# Side-chain substitutions in a minibinder against a molluscan MD-2-related protein

A lysine stood out in the binding site, a flexible positive charge beside a patch made mostly of isoleucine, valine, proline and glycine. It belonged to the target, an MD-2-related lipid-recognition domain-containing protein from a mollusc.

Target sequence: MIRVCIFLALLSISFADNVKFKDCGSVVGKINSVDVNPCPTEPCQLKKNTNVTISMDFLPNSNSATFKTVVHGIIGGVPVPFPTANGDVNPPVPIQQNQKITYTNAIFVEPAYPKISLVVKWEIQDSTGKDFACFVVPAMIVG

The binder was an 89-residue miniprotein with four helices.

Starting sequence: SEKEELKFFKDYFKIFEEPDSPEMIEKKMNFMVDVFVKYFKKEDGTPYTKEDAEKLVSSMPKEEFKKWYKETYNGNKEIFEELLEKKKQ

Folding the sequences together gives this model.
């Protein structure tokens, strides 16, 4: 019974939830938390041919009938667009000021991507193009 | 393909291991240009031309560029070492 617990604890840690992020300009909202799964170690390793899920809680500071997800990979200081599905919000649109939103999305890591380091910039925009949420997280595309 | 991926790593890590002379910095910039042309698209969805990618990469601060190479190398070091070992055989 000596160290089987260490192995199980390591498996539990690999699914621990919040990532360290920087707010990059959430002008009409406030980010409470960002979860990336899987991300057992930081910088998050985005494995090719897998799905990576994003979950975020934020508090809107404006009303909006719609929202738009915009994702860039910052490579050597240069933003490169990553086409991404819009994702889902709960409660659903319209987004109400001061009502907490849970945002969920998933990305498929394309096998054609090069294995590089990048900073992921993730924006959720209101109907006027202002950011409900803007966060950056260091990441790496792996095989 | 796996062949293309292996070539990408070989070219990348070959350049990284040399001292950062002005010539080597130029080679690193040219490699980054090839990455933008080959793998990425501009905001409007069109591919990078070589000229557009050259302008973009030339605008990067040298320390950000070096940091990016170091981070990519460290994250993929095991794969690169395997490629070097196979090449010696």
């Amino acid at each position: 019974m000596i160290r089987v617990c260490i192995f199980l604890a390591l498996l539990s840690i690999s699914f621990a939830d919040n990532v360290k992020f920087k707010d990059c300009g959430s002008v009409v909202g406030k980010i409470n938390s960002v979860d990336v799964n899987p991300c057992p170690t930081e910088p998050c390793q985005l494995k090719k041919n897998t799905n990576v899920t994003i979950s975020m809680d934020f508090l809107p500071n404006s009303n909006s009938a719609t929202f738009k997800t915009v994702v860039h990979g910052i490579i050597g200081g240069v933003p490169v667009p990553f086409p991404t599905a819009n994702g889902d919000v709960n409660p659903p649109v319209p987004i109400q000021q001061n009502q907490k939103i849970t945002y969920t999305n998933a990305i498929f890591v394309e096998p054609a991507y090069p294995k590089i380091s990048l900073v992921v910039k993730w924006e959720i925009q209101d109907s006027t193009g202002k950011d409900f949420a803007c966060f950056v997280v260091p990441a790496m595309i792996v095989g | 393909s796996e062949k293309e991926e292996l070539k990408f790593f070989k070219d990348y890590f070959k350049i990284f291991e040399e001292p950062d002379s002005p010539e080597m910095i130029e080679k690193k910039m040219n490699f980054m240009v090839d990455v933008f042309v080959k793998y990425f698209k501009k905001e409007d969805g069109t591919p990078y031309t070589k000229e557009d990618a050259e302008k973009l990469v030339s605008s990067m601060p040298k320390e950000e560029f070096k940091k990016w190479y170091k981070e990519t190398y460290n994250g993929n070091k095991e794969i690169f070492e395997e490629l070097l070992e196979k090449k010696k055989q």

Every structure and binding outcome here was predicted from a model of the interface, and none was measured.

At the start, binder Glu5 formed salt bridges with target Lys48 and Lys115. Binder Phe8, Tyr39 and Phe40 gathered around target Pro114, while binder Met32, Phe36, Leu56, Met60 and Trp68 lay along the target hairpin that turns at Gly76 and Gly77. Each round made substitutions in the parent, meaning the best binder so far, and was judged against it.

## Round 1: F9D and E43T

With F9D and E43T, predicted affinity was lower. In the parent, binder Phe9 rested against target Lys115, and binder Glu43 hydrogen-bonded to target His72 and touched Pro81. Aspartate removed an aromatic surface, and threonine may have been too short to reach the histidine. The variant could not be placed reliably, so both explanations remained inferences.

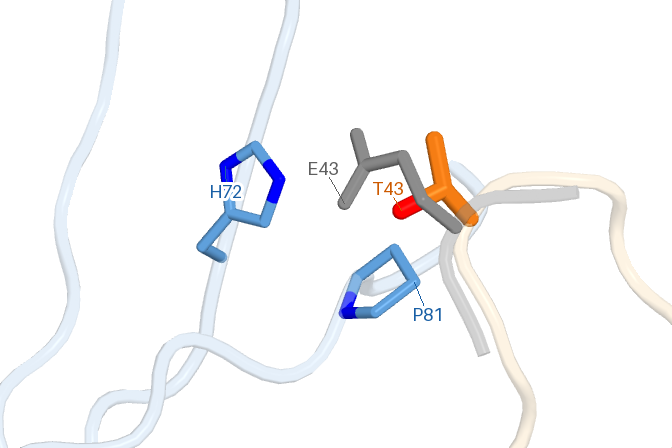
E43T beside target His72 and Pro81, with the old side chain in gray, the new one in orange and target residues in blue. Each close-up shows one of several predicted models, with close polar atoms joined by dashes; the text follows the consensus of the predictions, so the two can differ.

## Round 2: W68M and G75L

Computed binding went down with W68M and G75L. Binder Trp68 had touched target Ile75, Gly76, Ile116 and Ser117, and hydrogen-bonded to the serine's backbone. Binder Gly75 had only grazed target Met140. Methionine lacks the indole's flat face and NH donor, and leucine added bulk, but the model settled on no clear arrangement that could separate their effects.

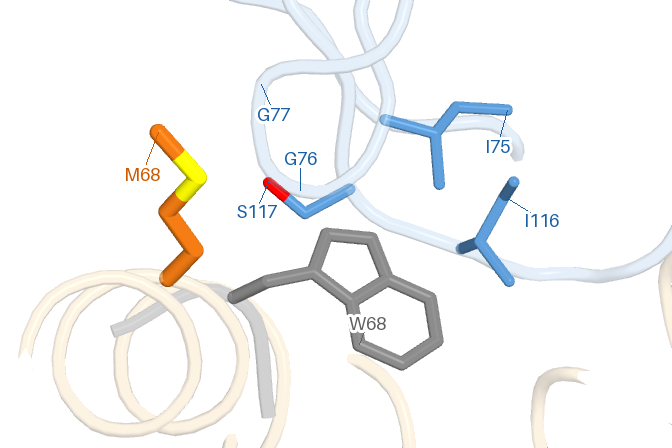
W68M laid onto the parent's pose, near target Ile75, Gly76, Ile116 and Ser117.

## Round 3: M60V and I79R

The pair M60V and I79R was predicted to stabilize the complex. Binder Met60 had covered target Gly76 and Val78, whereas the compact valine met Gly77 and Val78. Binder position 79 left target Lys115 for Met140.

The whole binder shifted. Its Trp68 gained packing and a backbone hydrogen bond at target Ile74, and its Phe65 reached target Gly76, although its Met32 lost target Ile75. The benefit may have come from this reseating, and neither substitution could be credited alone. Both were carried forward.

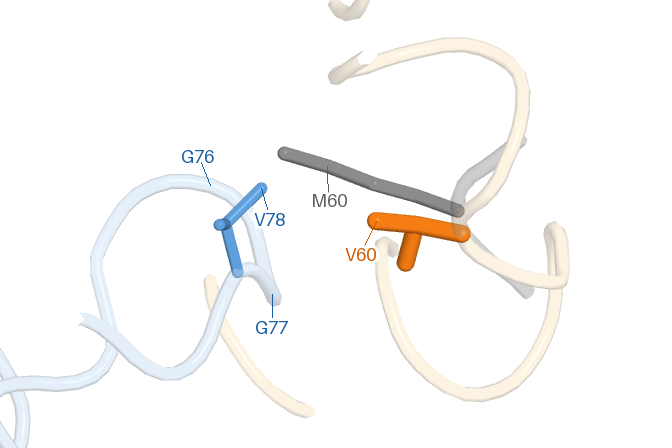
M60V near target Gly76, Gly77 and Val78, with the old binder laid onto the new pose.

## Round 4: W68N

W68N alone lowered predicted affinity. Binder Trp68, on helix 4, had spanned target Ile74 through Gly77 and bonded to the Ile74 backbone. Asparagine can also donate a hydrogen bond, but has much less reach and surface. The variant's placement was uncertain, suggesting that this parent relied on the large ring.

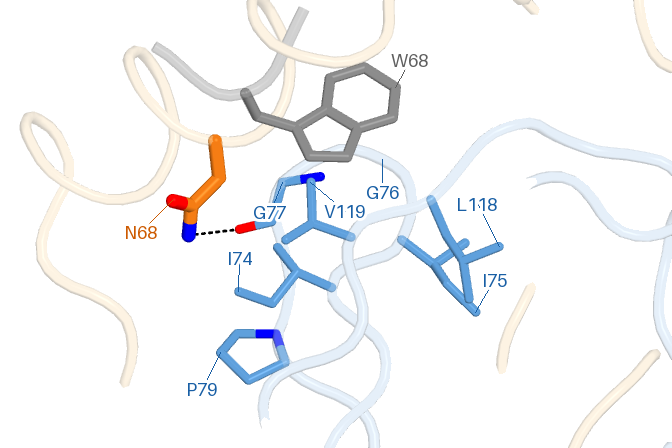
W68N beside target Ile74, Ile75, Gly76 and Gly77.

## Round 5: E71W

Computed binding fell sharply with E71W. Binder Glu71, also on helix 4, had lain against target Val119. A nonpolar neighbor might seem to invite tryptophan, but no dependable complex emerged. The ring may have lacked room, or the negative charge may have been useful.

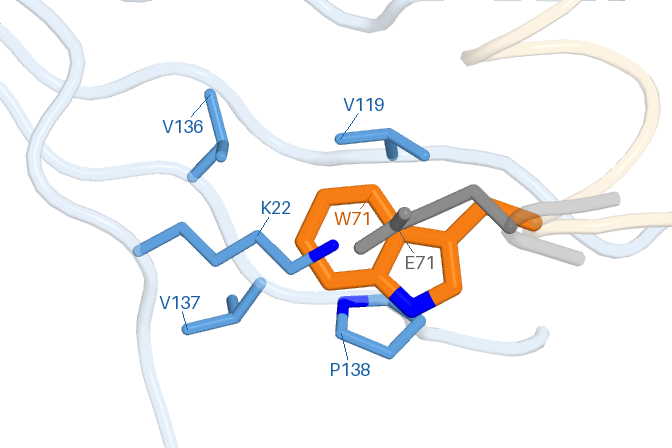
E71W near target Lys22, Val119, Val136 and Pro138.

## Round 6: V35I and E71K

Together, V35I and E71K were predicted to destabilize the complex greatly. Binder Val35, on helix 2, had made no lasting target contact, and the variant had no well-defined position. Lysine, like tryptophan, removed the carboxylate beside target Val119. That hinted at a preference for glutamate, though V35I could also have disturbed the binder's own packing.

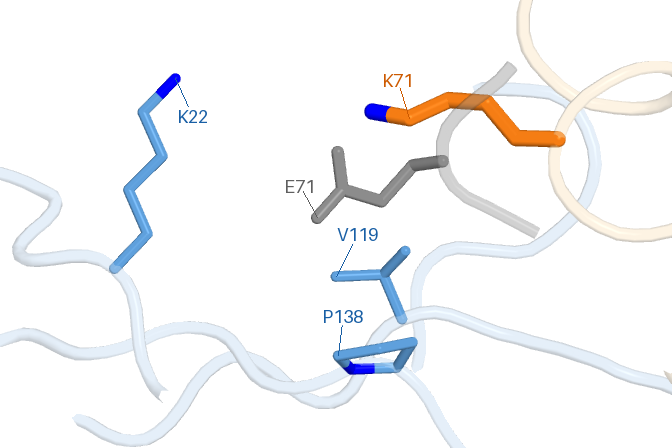
E71K near target Lys22, Val119 and Pro138.

## Round 7: F9L and W68H

Predicted affinity was far lower after F9L and W68H. In this parent, binder Phe9 touched target Met140 and binder Trp68 lay along the hairpin. Both replacements were smaller and may have left gaps, but the modelled complex was too uncertain to show which mattered.

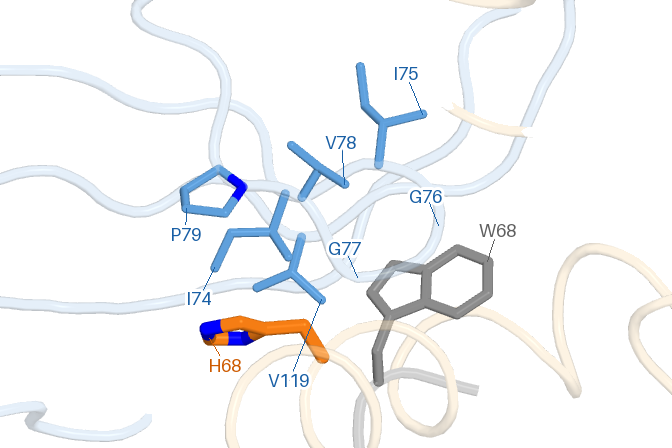
W68H beside target Ile74 through Pro79 and Val119.

## Round 8: Y39W and V60S

Y39W with V60S drove computed binding far down. Binder Tyr39 had leaned on target Pro114, and binder Val60 on target Gly77 and Val78. Tryptophan demanded more space, while serine offered a hydroxyl to a nonpolar surface. Either could explain the loss, since the new contacts could not be resolved.

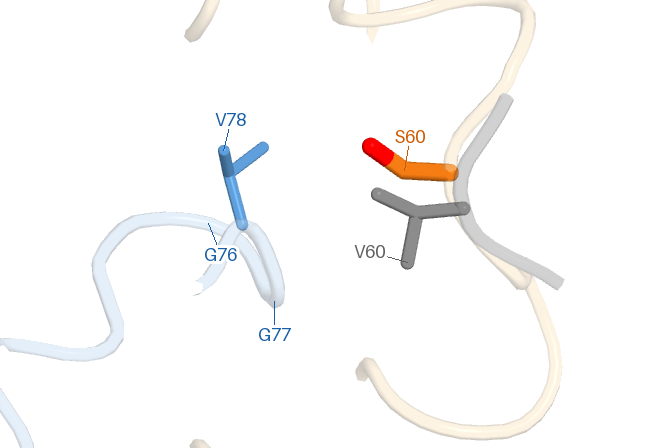
V60S laid onto the parent's pose, near target Gly76, Gly77 and Val78.

## Round 9: L56F

L56F was predicted to destabilize the complex severely. Binder Leu56, on helix 3, had sat against target Val78, and the phenylalanine variant found no convincing fit. Both side chains are hydrophobic, so the likely problem was the size and rigidity of the ring.

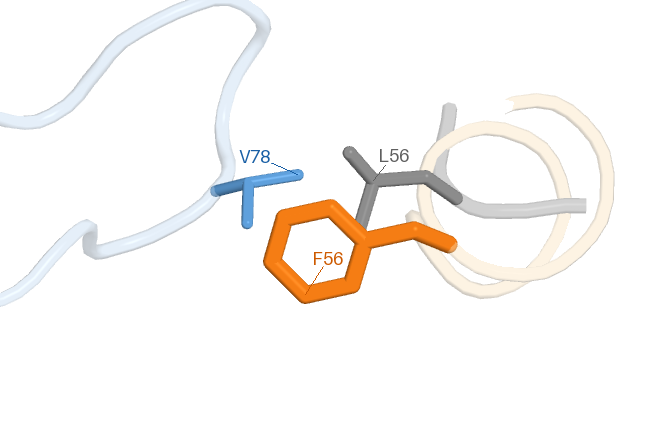
L56F beside target Val78.

## Round 10: F36L

With F36L, predicted affinity was far higher. Binder Phe36, on helix 2, had pressed on target Ile75 and Val78, whereas leucine met target Val80. The binder shifted again, bringing its Phe9 to target Ile116, its Phe16 to target Gly76 and its Met32 back to target Ile75.

The smaller side chain probably let its neighbors settle more favorably, enough to outweigh losses that included the hydrogen bond from binder Trp68 to target Ile74. This variant became the parent.

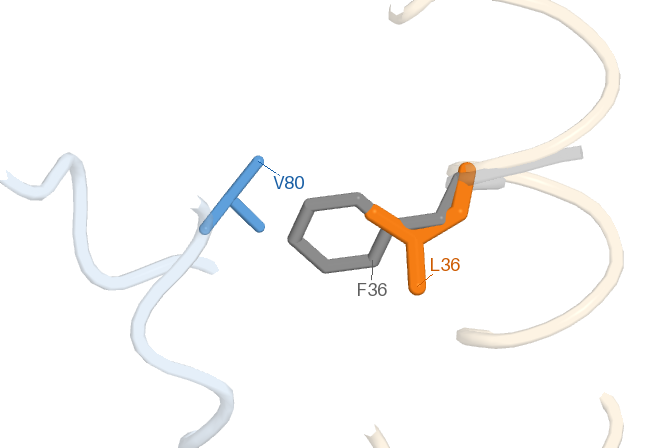
F36L beside target Val80, with the old binder laid onto the new pose.

## Round 11: R79E and E82K

The charge reversals R79E and E82K brought computed binding down. Binder Arg79 had been close to the like-charged target Lys115, and its replacement touched target Pro43. Binder position 82 had no steady partner in either form. Removing a repulsion looked helpful, as did a regained salt bridge from binder Glu5 to target Lys115, so the contacts did not explain the result.

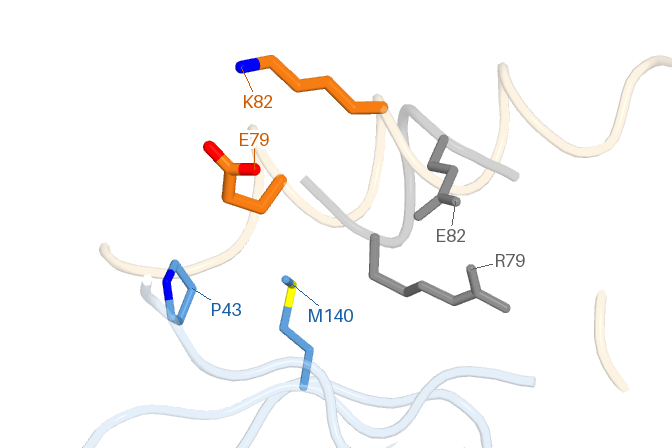
R79E and E82K with target Pro43 and Met140, the old binder laid onto the new pose.

## Round 12: L36F and V57T

L36F and V57T left predicted affinity much lower. Binder Phe36 returned to target Ile75 and Val78, and the pose shifted, undoing the contacts that binder Phe9, Phe16 and Met32 had gained in round 10. This reversal supported the idea that the ring obstructed a better fit. The more polar binder Thr57 also lost valine's contact with target Val78 and may have added to the cost.

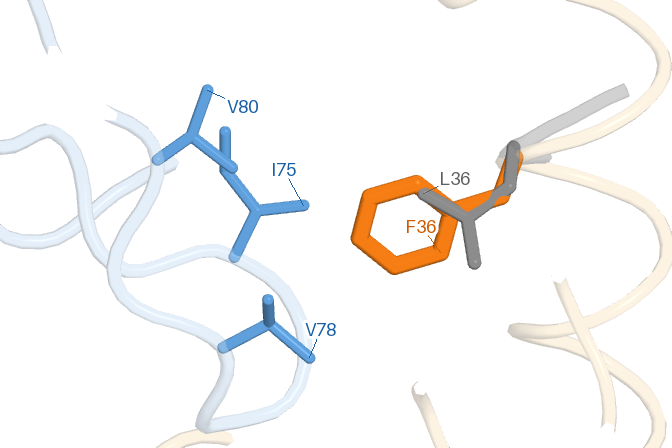
L36F near target Ile75, Val78 and Val80, with the old binder laid onto the new pose.

## Round 13: W68N and Y69A

Computed binding went up with W68N and Y69A. Binder Trp68 had by now moved against target Ile74, Val119 and Val136, without its backbone hydrogen bond. Asparagine kept the Ile74 contact and bonded to the backbone of target Gly77, a natural partner because glycine leaves its peptide groups accessible. Binder Ala69 brushed the turn, where tyrosine had made no steady contact, and binder Glu5 regained its salt bridge to target Lys115.

W68N had been unfavorable in round 4. The changed pose, the smaller neighbor at position 69, or both may have made the difference. Both substitutions entered the parent.

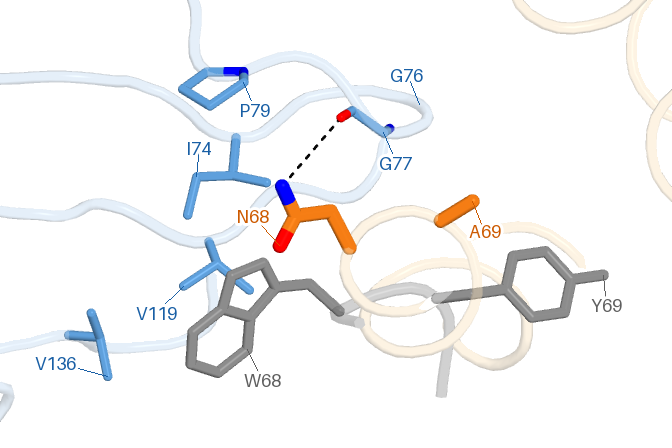
W68N and Y69A near target Ile74, Gly76, Gly77, Val119 and Val136.

## Round 14: F9L and F65K

F9L combined with F65K was predicted to destabilize the complex markedly. Binder Phe9 had reached target Ile116, which leucine failed to hold. Binder Phe65 had covered target Gly76, Gly77 and Val78, but lysine only skimmed Gly77. A flat ring can lie closely over glycine backbone, so both lost aromatic contacts plausibly contributed.

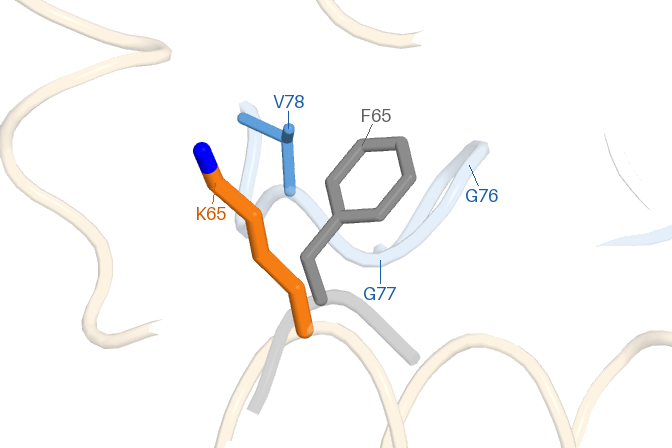
F65K beside target Gly76, Gly77 and Val78.

## Round 15: M32I and F65N

Predicted affinity dropped steeply with M32I and F65N. Binder Ile32 kept methionine's contacts with target Ile75 and Val78 but lost Gly76. Binder Asn65 gave up target Gly76 and Val78 and hydrogen-bonded to the Gly77 backbone, while binder Asn68 lost its own bond there. The variant apparently traded one hydrogen bond for another while covering less of the turn.

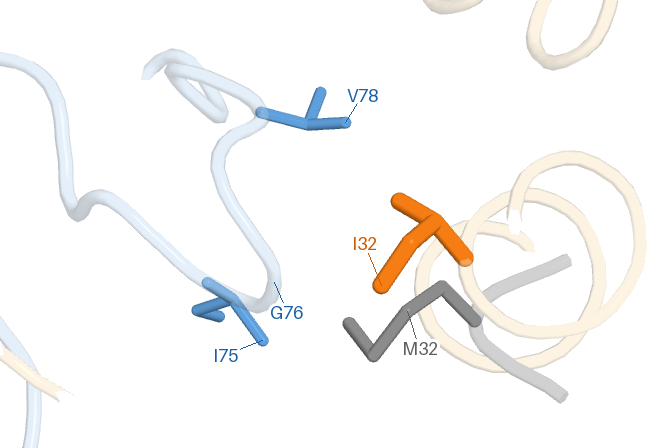
M32I beside target Ile75, Gly76 and Val78.

## Round 16: P22L

P22L left computed binding essentially unchanged. Neither proline nor leucine at this helix 2 position engaged the target steadily, which fitted the neutral result. The parent kept its proline.

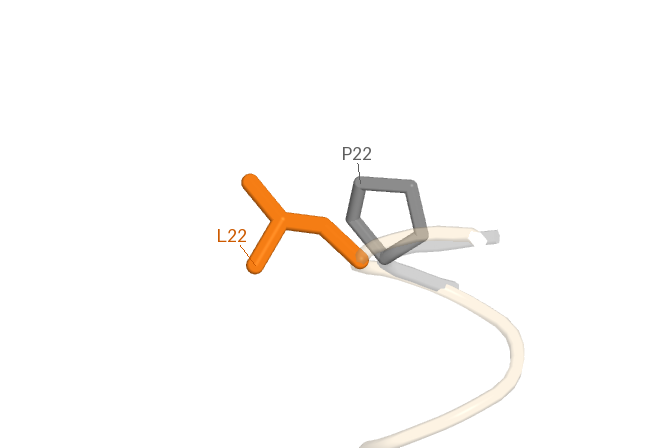
P22L, with no target residue close enough to be drawn.

## Round 17: E5S

E5S gave a lower predicted affinity. Binder Glu5, on helix 1, had both lain against target Lys115 and paired with its charge, whereas the short, neutral serine hardly reached it. New hydrogen bonds from binder Ala69 and Thr72 to the target Gly76 backbone apparently did not compensate, and binder Phe16 and Phe65 lost that glycine.

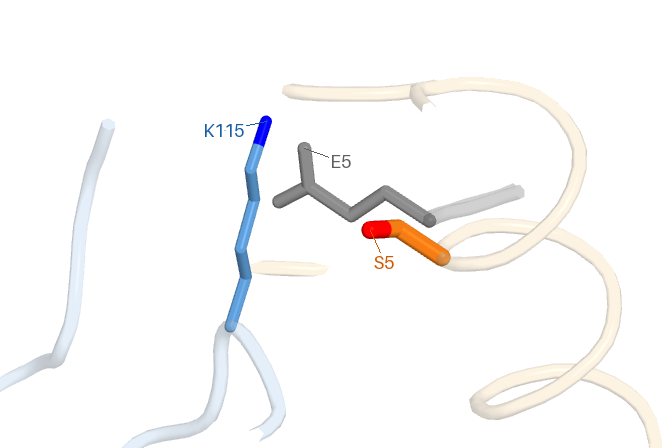
E5S beside target Lys115.

## Round 18: E5Y and L56I

After E5Y and L56I, computed binding went down a long way. Binder Tyr5 still touched target Lys115 but could not form a salt bridge. Binder Leu56 had contacted target Val78 and Pro81, whereas isoleucine, which branches nearer the backbone, only grazed Val78. Charge pairing and shape probably both suffered.

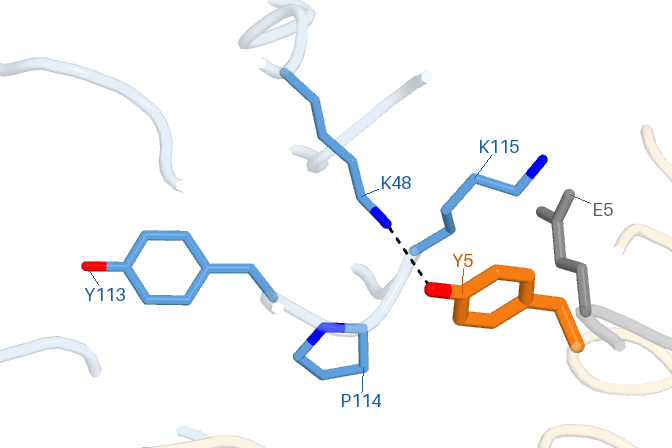
E5Y near target Lys48, Tyr113, Pro114 and Lys115.

## Round 19: E5R and M32R

E5R and M32R were predicted to destabilize the complex strongly. Binder Arg5 touched target Lys115 and hydrogen-bonded to its backbone, but put a like charge where the salt bridge had been. Binder Arg32 retained target Val78 and lost Ile75 and Gly76, presumably because a charged group suited that nonpolar surface poorly.

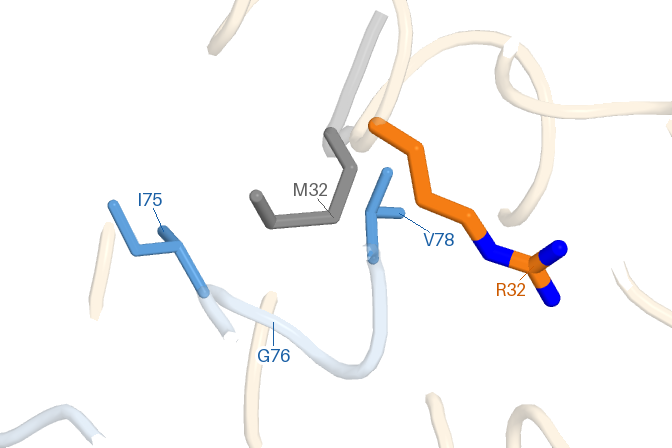
M32R beside target Ile75, Gly76 and Val78.

## The resulting design

The round 13 variant ranked best overall. It carried F36L, M60V, W68N, Y69A and I79R, and its predicted affinity was far higher than that of the start, with a confidently modelled interface.

Final sequence: SEKEELKFFKDYFKIFEEPDSPEMIEKKMNFMVDVLVKYFKKEDGTPYTKEDAEKLVSSVPKEEFKKNAKETYNGNKERFEELLEKKKQ

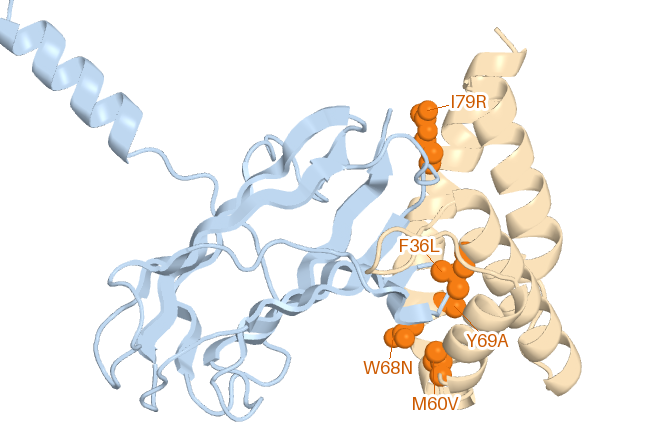
The whole final complex, with the target in pale blue, the binder in pale orange and side chains that differ from the start as orange spheres.

## What this target wanted from a binder

The predictions favored closely fitted nonpolar side chains along the target's Ile75 to Pro81 stretch, supplied by binder Met32, Leu36, Leu56, Val57 and Val60. The clearest evidence came at binder positions 36 and 56, where single substitutions ranked leucine far above phenylalanine.

At the target's glycine turn, they favored an aromatic ring at binder position 65 and, in the later pose, the small pair Asn68 and Ala69. Near target Lys115 and Ile116, they favored an acidic binder Glu5 and an aromatic Phe9. Support for both rings came only from paired substitutions. Binder Phe8, Tyr39 and Phe40 surrounded target Pro114 at the start and the end, although those two phenylalanines were never varied.

The predictions disfavored variants that put extra bulk or polar groups against the nonpolar strands, removed the negative charge facing target Lys115, or replaced binder Glu71 in the pose where it was tested. They also showed that an added hydrogen bond did not guarantee a gain, and that a substitution had to be judged again when its neighbors or the pose changed.